Mutating a helical minibinder against an inhibitor I9 domain

The binder covered a patch of β-strands and adjoining loops on an inhibitor I9 domain-containing protein from Russulaceae. This surface mixed charged side chains with exposed leucines and aromatic rings.

Target sequence: MSATGSTIPLHHSYIVVFKKSASDEVINDQAEKVNLNGGTVERKFSSTLLRGFSAEIPNTYLMTLQQSLTQDDSQIDYIEPDSTVTTQMT

Starting binder, 89 residues: PSRAEKVRDVIRILRPIDHEWRKMPMSPAELRARYEQDRRDLREILSEEFSGDDVERFLRFFEEQHRTFLRNGRFSEAALRAVEREMAQ

Folding the sequences together gives this model.
């Protein structure tokens, strides 16, 4: 048995949430790196309730970011999907 | 931004709140104090993008999630999805 999905997600959106200790400069630098690595930053959040950004992030760069989270000195707190790219049911 | 996008931003804020409340145990009194602080911050953010009626609807939802958290230790994912659909219209 195999799933033959040929629907290609056009983009995957994520929320990158930073630790409280992360400066605005660190957050802005990471957002720029996303843009430089083929992603697209959609919105930055600098409120007391959310520090980070939403972005479309290519899978290859996302894996790099997720690997960096395992380091104790990472400024990123977590990354979660922003929305699920809906597979068309046709 | 479209209305649906603005509503999605609210959900983007509510999920981190749920996460932050789960990071460390809080007594009901401590959680209530945190809820009151987060509610004030949320109202300010919502008021920048939404009418007073929509602001109050989101704040009522947040109050329901505070009660849900006291009972279950997290916000309701089904409720988050439902409010997103309802408010995006």
């Amino acid at each position: 048995m195999s799933a033959t999905g040929s629907t290609i997600p056009l983009h995957h959106s994520y929320i990158v949430v930073f630790k409280k200790s992360a400066s605005d400069e660190v957050i802005n630098d990471q957002a720029e790196k996303v843009n430089l690595n083929g992603g697209t930053v959609e919105r930055k959040f600098s409120s007391t309730l959310l520090r980070g950004f939403s972005a479309e992030i290519p899978n290859t760069y996302l894996m790099t970011l997720q690997q960096s989270l395992t380091q104790d000195d990472s400024q990123i707190d977590y990354i979660e999907p922003d929305s699920t790219v809906t597979t068309q049911m046709t | 931004p479209s209305r649906a996008e603005k509503v999605r931003d609210v959900i983007r804020i509510l999920r981190p709140i749920d996460h932050e409340w789960r990071k460390m145990p809080m007594s009901p009194a401590e959680l209530r104090a945190r809820y009151e602080q987060d509610r004030r911050d949320l109202r300010e953010i919502l008021s920048e993008e939404f009418s007073g009626d929509d602001v109050e609807r989101f704040l009522r939802f947040f109050e329901e999630q505070h009660r849900t958290f006291l009972r279950n230790g997290r916000f309701s994912e089904a409720a988050l999805r439902a409010v997103e659909r309802e408010m995006a219209q």

The binder's first helix ran across the target's strands, from Glu42 and Arg43 to Asp77 and Tyr78. Its first and second helices met around the target loop spanning Ser47 to Leu50. All structures and binding outcomes here came from computation, and none was measured. Each trial changed the best design so far, called the parent, and was compared with it. Mutations always refer to the binder.

Trial 1. S2T+P25G+E84Q changed two loop residues and a glutamate in helix 4, none in steady contact with the target. The predicted effect was positive, and this became the parent. Thr2 and Gly25 made no lasting contacts, but Gln84 rested against the target's Thr84 and hydrogen-bonded to its backbone. The binder's Arg12 also gained packing against target Phe45 and a hydrogen bond to Thr84. The new amide was a plausible cause, though this trial alone could not separate the three mutations.

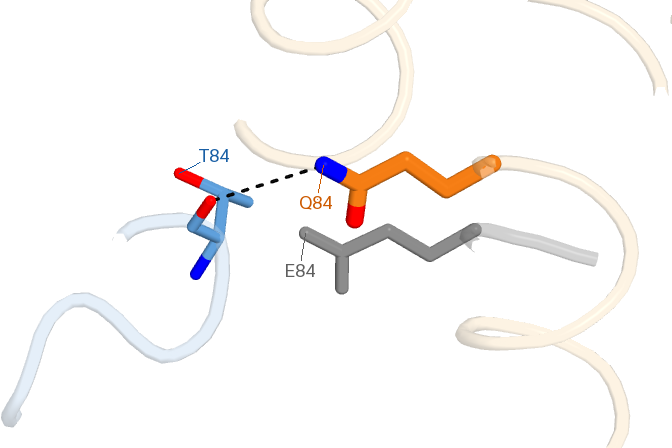
E84Q beside target Thr84, with the old side chain gray, the new one orange and target residues blue. Each close-up shows one of several predicted models, with close polar atoms joined by dashes; the discussion ignores those that don't recur across predictions.

Trial 2. R12Y replaced a helix 1 arginine that lay against the target's Ile15 and Phe45, formed salt bridges with Glu42 and Asp82, and hydrogen-bonded to Thr84. The variant was far less likely to bind, by the model, and could not be placed reliably on the target. Tyrosine offers a hydrophobic surface but no positive charge, which this acidic spot probably needed.

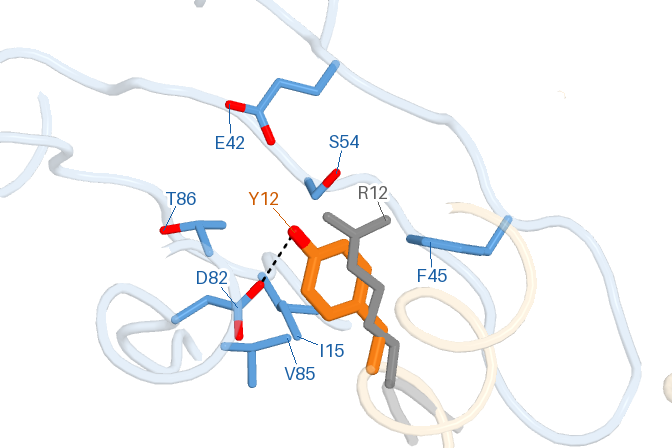
R12Y among target Ile15, Glu42, Phe45 and Asp82.

Trial 3. D41Y put an aromatic ring in helix 2, where aspartate had touched the target's Leu49. It was computed to be strongly unfavorable, with no dependable binding arrangement. A ring can pack well against leucine, but there may have been too little room beside this loop.

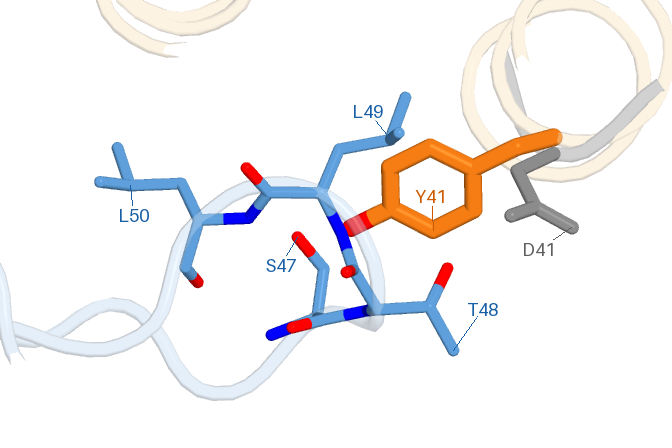
D41Y laid onto the parent's pose, near the target loop from Ser47 to Leu50.

Trial 4. R15Q removed a helix 1 arginine that hydrogen-bonded to the target's Ser83. The predicted effect was sharply negative, and the binder's position became uncertain. Glutamine can also donate hydrogen bonds, so arginine's reach, or its charge near target Glu80, may have mattered.

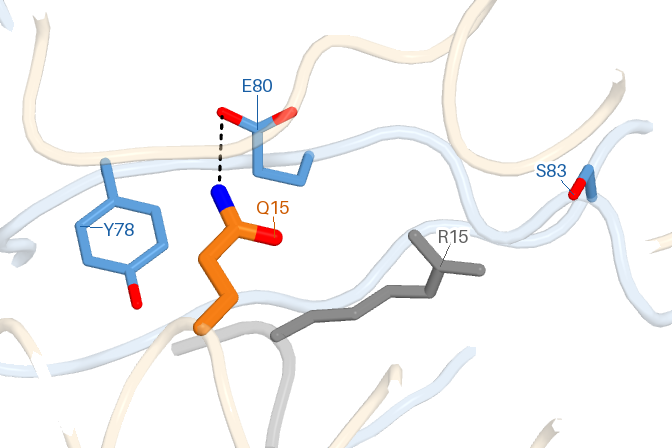
R15Q with target Tyr78, Glu80 and Ser83.

Trial 5. I17L exchanged a helix 1 isoleucine, in contact with the target's Leu49, for its isomer. This was expected to hurt, although less severely than the preceding losses. No trustworthy complex emerged. Since size and hydrophobicity were retained, the fit probably depended on side-chain shape.

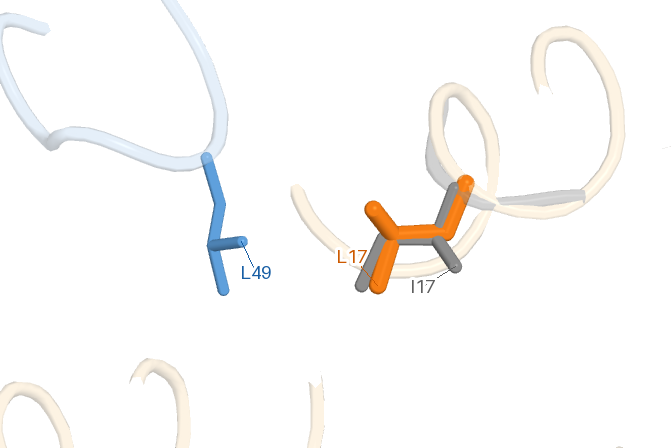
I17L next to target Leu49.

Trial 6. R8H+D9M+R81L altered three charged residues. In helix 1, Arg8 had leaned on the target's Thr84, while Asp9 had contacted Phe45 and formed a salt bridge with Arg43. Arg81, in helix 4, had only grazed target Ser83. Together the mutations were computed to be very unfavorable and left the docking unresolved. Losing the salt bridge was one possible reason, but no single mutation could be blamed.

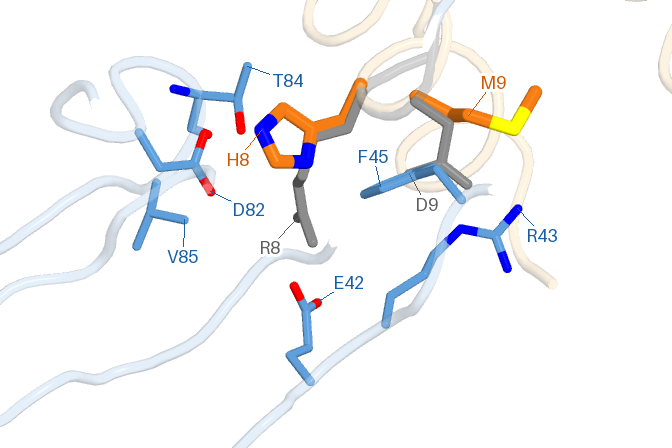
R8H+D9M laid onto the parent's pose, near target Glu42, Arg43, Phe45 and Thr84.

Trial 7. D9A trimmed only the aspartate that met the target's Arg43 and Phe45. Binding became much less likely, by the model, which found no convincing placement. Neither alanine here nor methionine in trial 6 could pair with Arg43, suggesting that the position needed its negative charge.

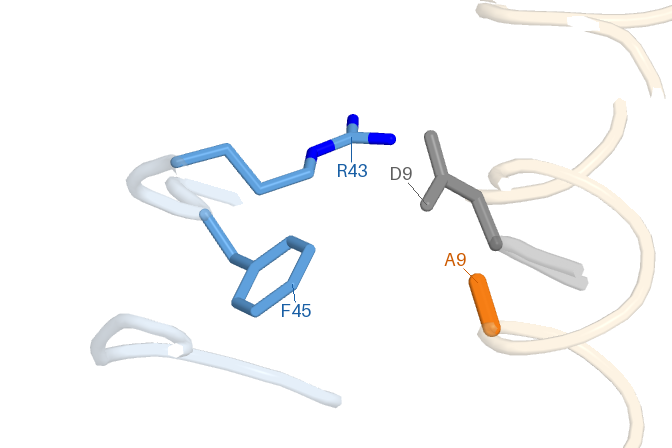
D9A facing target Arg43 and Phe45.

Trial 8. D38Y enlarged another helix 2 aspartate bordering the target's Leu49. The predicted effect was strongly negative, and the complex was poorly defined. Crowding or the loss of the carboxylate could have been responsible.

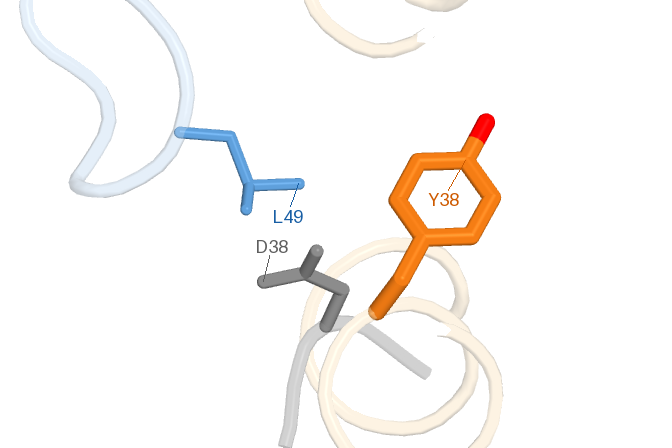
D38Y alongside target Leu49.

Trial 9. R8I+I17V+K23M changed three helix 1 residues. Arg8 had touched the target's Thr84, Ile17 had touched Leu49, and Lys23 had formed a salt bridge with Asp77. The set was expected to hurt considerably and yielded no reliable structure of the complex. Methionine could not keep the salt bridge, and valine probably covered less of Leu49, but their separate costs remained unknown.

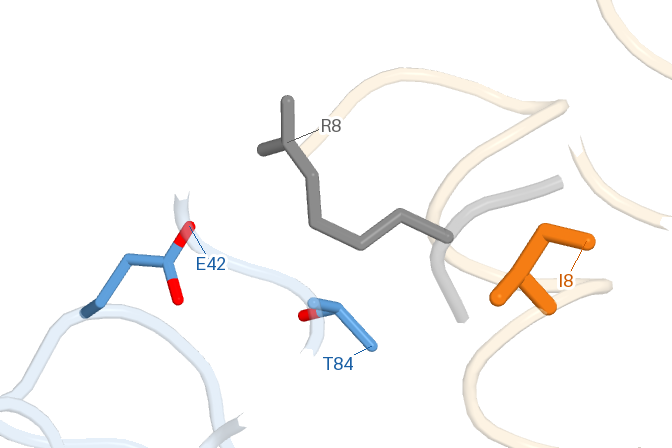
R8I laid onto the parent's pose, near target Glu42 and Thr84.

Trial 10. D38K reversed the charge of the aspartate beside the target's Leu49. It was computed to be highly unfavorable, and the binding mode was unclear. Lysine might have been repelled by the target's nearby Lys20. Taken with the tyrosine result, however, a short acidic side chain seemed to suit this position.

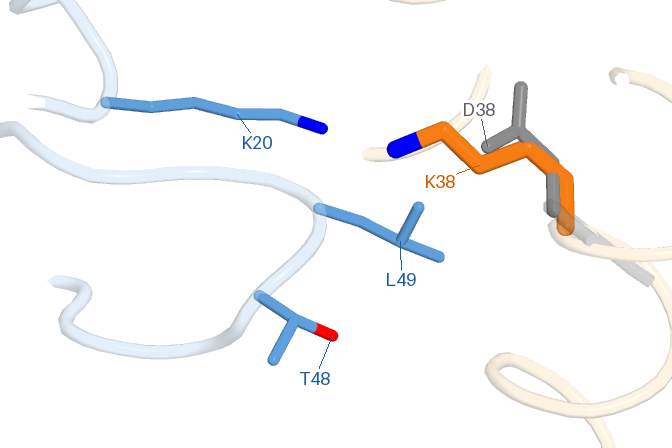
D38K laid onto the parent's pose, with target Lys20, Thr48 and Leu49.

Trial 11. Q84E restored the original glutamate in place of the glutamine that packed against the target's Thr84 and bonded to its backbone. The variant was far less likely to bind, by the model, and lacked a well-defined orientation. This isolated one mutation from trial 1 and supported Gln84 as a contributor. Its amide can donate a hydrogen bond to a backbone carbonyl, which a similarly sized carboxylate cannot.

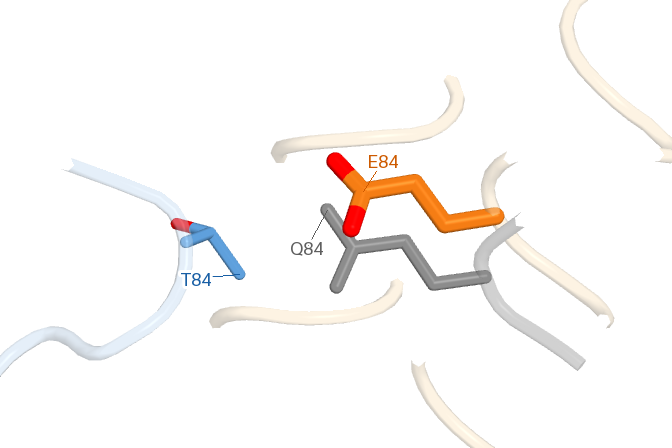
Q84E beside target Thr84.

Trial 12. E36L replaced a helix 2 glutamate that had no persistent contact with the target. The mutation was expected to help and was carried into the new parent. Leu36 made no steady contact either, so the interface did not explain the gain. An effect on the binder's own fold or net charge was possible.

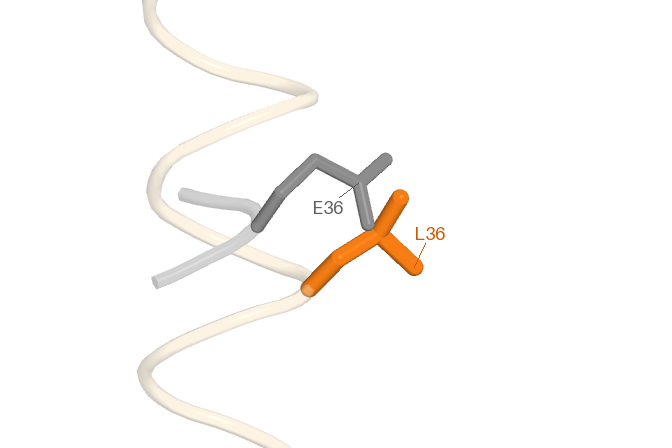
E36L, with no target residue close enough to be drawn.

Trial 13. H19Q+E20K+R34H changed the binder's His19, which lay against target Tyr78, along with Glu20, near target Asp77, and Arg34, near target Lys20. The latter two both faced like charges. The predicted effect was heavily negative, with no credible docked arrangement. Relieving repulsion looked sensible chemically, but any benefit may have been outweighed by losing the histidine ring against Tyr78. The mutations were not tested separately.

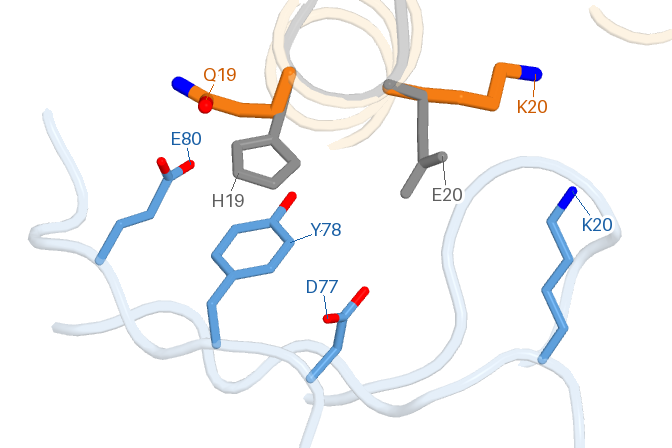
H19Q+E20K laid onto the parent's pose, near target Lys20, Asp77, Tyr78 and Glu80.

Trial 14. P16A replaced a proline within helix 1 that sat against the target's Leu50. It was computed to be strongly favorable, and the variant became the parent. Ala16 kept the Leu50 contact. Proline lacks the backbone NH needed for helical hydrogen bonding, so alanine probably regularized the main binding helix while remaining small enough to fit.

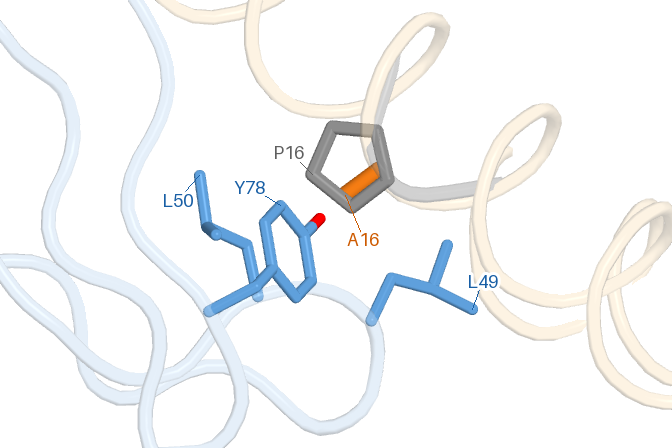
P16A with target Leu49, Leu50 and Tyr78.

Trial 15. D41E lengthened the helix 2 aspartate touching the target's Leu49 by one methylene. This was expected to hurt substantially, and the parent was retained. Glu41 still contacted Leu49 and added a hydrogen bond to target Thr48. Elsewhere, however, the binder's Arg12 lost its hydrogen bond to target Thr84, and Gln84 lost both its bond and its packing there. The longer side chain may have shifted the whole binder, consistent with the limited room suggested by tyrosine.

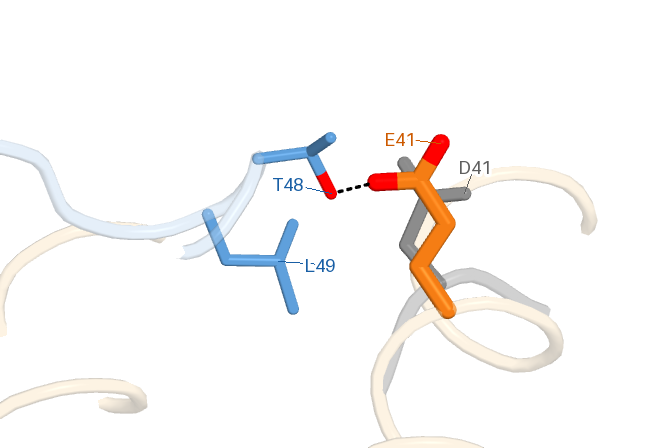
D41E next to target Thr48 and Leu49.

Trial 16. R12Y+R15Y+Q84M replaced the binder's Arg12, which bridged to target Glu42 and Asp82, and Arg15, which bonded to Ser83. It also removed Gln84, which bonded to the backbone of Thr84. The combination was much less likely to bind, by the model, and was not kept. Tyr12 packed against target Ile15, Phe45, Ser54, Asp82 and Thr84, hydrogen-bonding to the last two. Tyr15 and Met84 both touched Thr84, and the binder's Arg81 gained a bond to the backbone of Ser83. These contacts apparently could not make up for the lost salt bridges and original hydrogen bonds, in line with trials 2, 4 and 11.

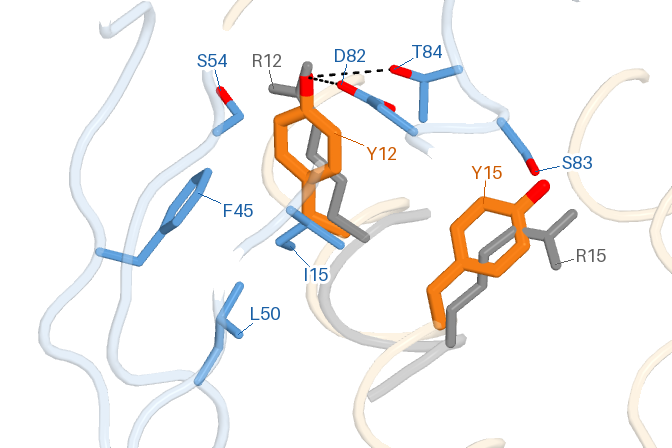
R12Y+R15Y among target Ile15, Phe45, Ser54, Asp82, Ser83 and Thr84.

The best design came from trial 14 and carried S2T+P16A+P25G+E36L+E84Q. It had a confidently modelled interface and was predicted to be far more likely to bind than the starting design.

Final binder: PTRAEKVRDVIRILRAIDHEWRKMGMSPAELRARYLQDRRDLREILSEEFSGDDVERFLRFFEEQHRTFLRNGRFSEAALRAVQREMAQ

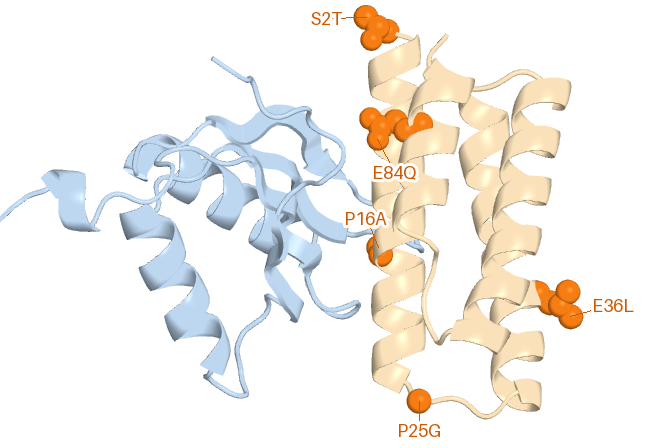
The whole final complex, with the target pale blue, the binder pale orange and side chains that differ from the start as orange spheres.

For this target, the predictions favored a binder whose first helix matched the charges on the surface. Arg12 paired with the target's Glu42 and Asp82 while covering Ile15 and Phe45, and Asp9 paired with Arg43. At the target's Ser83 and Thr84, they favored the hydrogen-bonding side chains of Arg15 and Gln84. The binder's Arg8, His19 and Lys23 met target Glu42, Tyr78 and Asp77, respectively, in the final model, but were only changed in combinations.

Around the target's Leu49 and Leu50, the predictions favored a close fit, with isoleucine at binder position 17, a small helix-forming alanine at 16, and short aspartates at 38 and 41. Ile13, Leu42 and Ile45 completed that packing but went untested. The models argued against proline at 16, larger side chains at 38 or 41, glutamate at 84, and trading the charged anchors for neutral residues, even where the replacements made new contacts.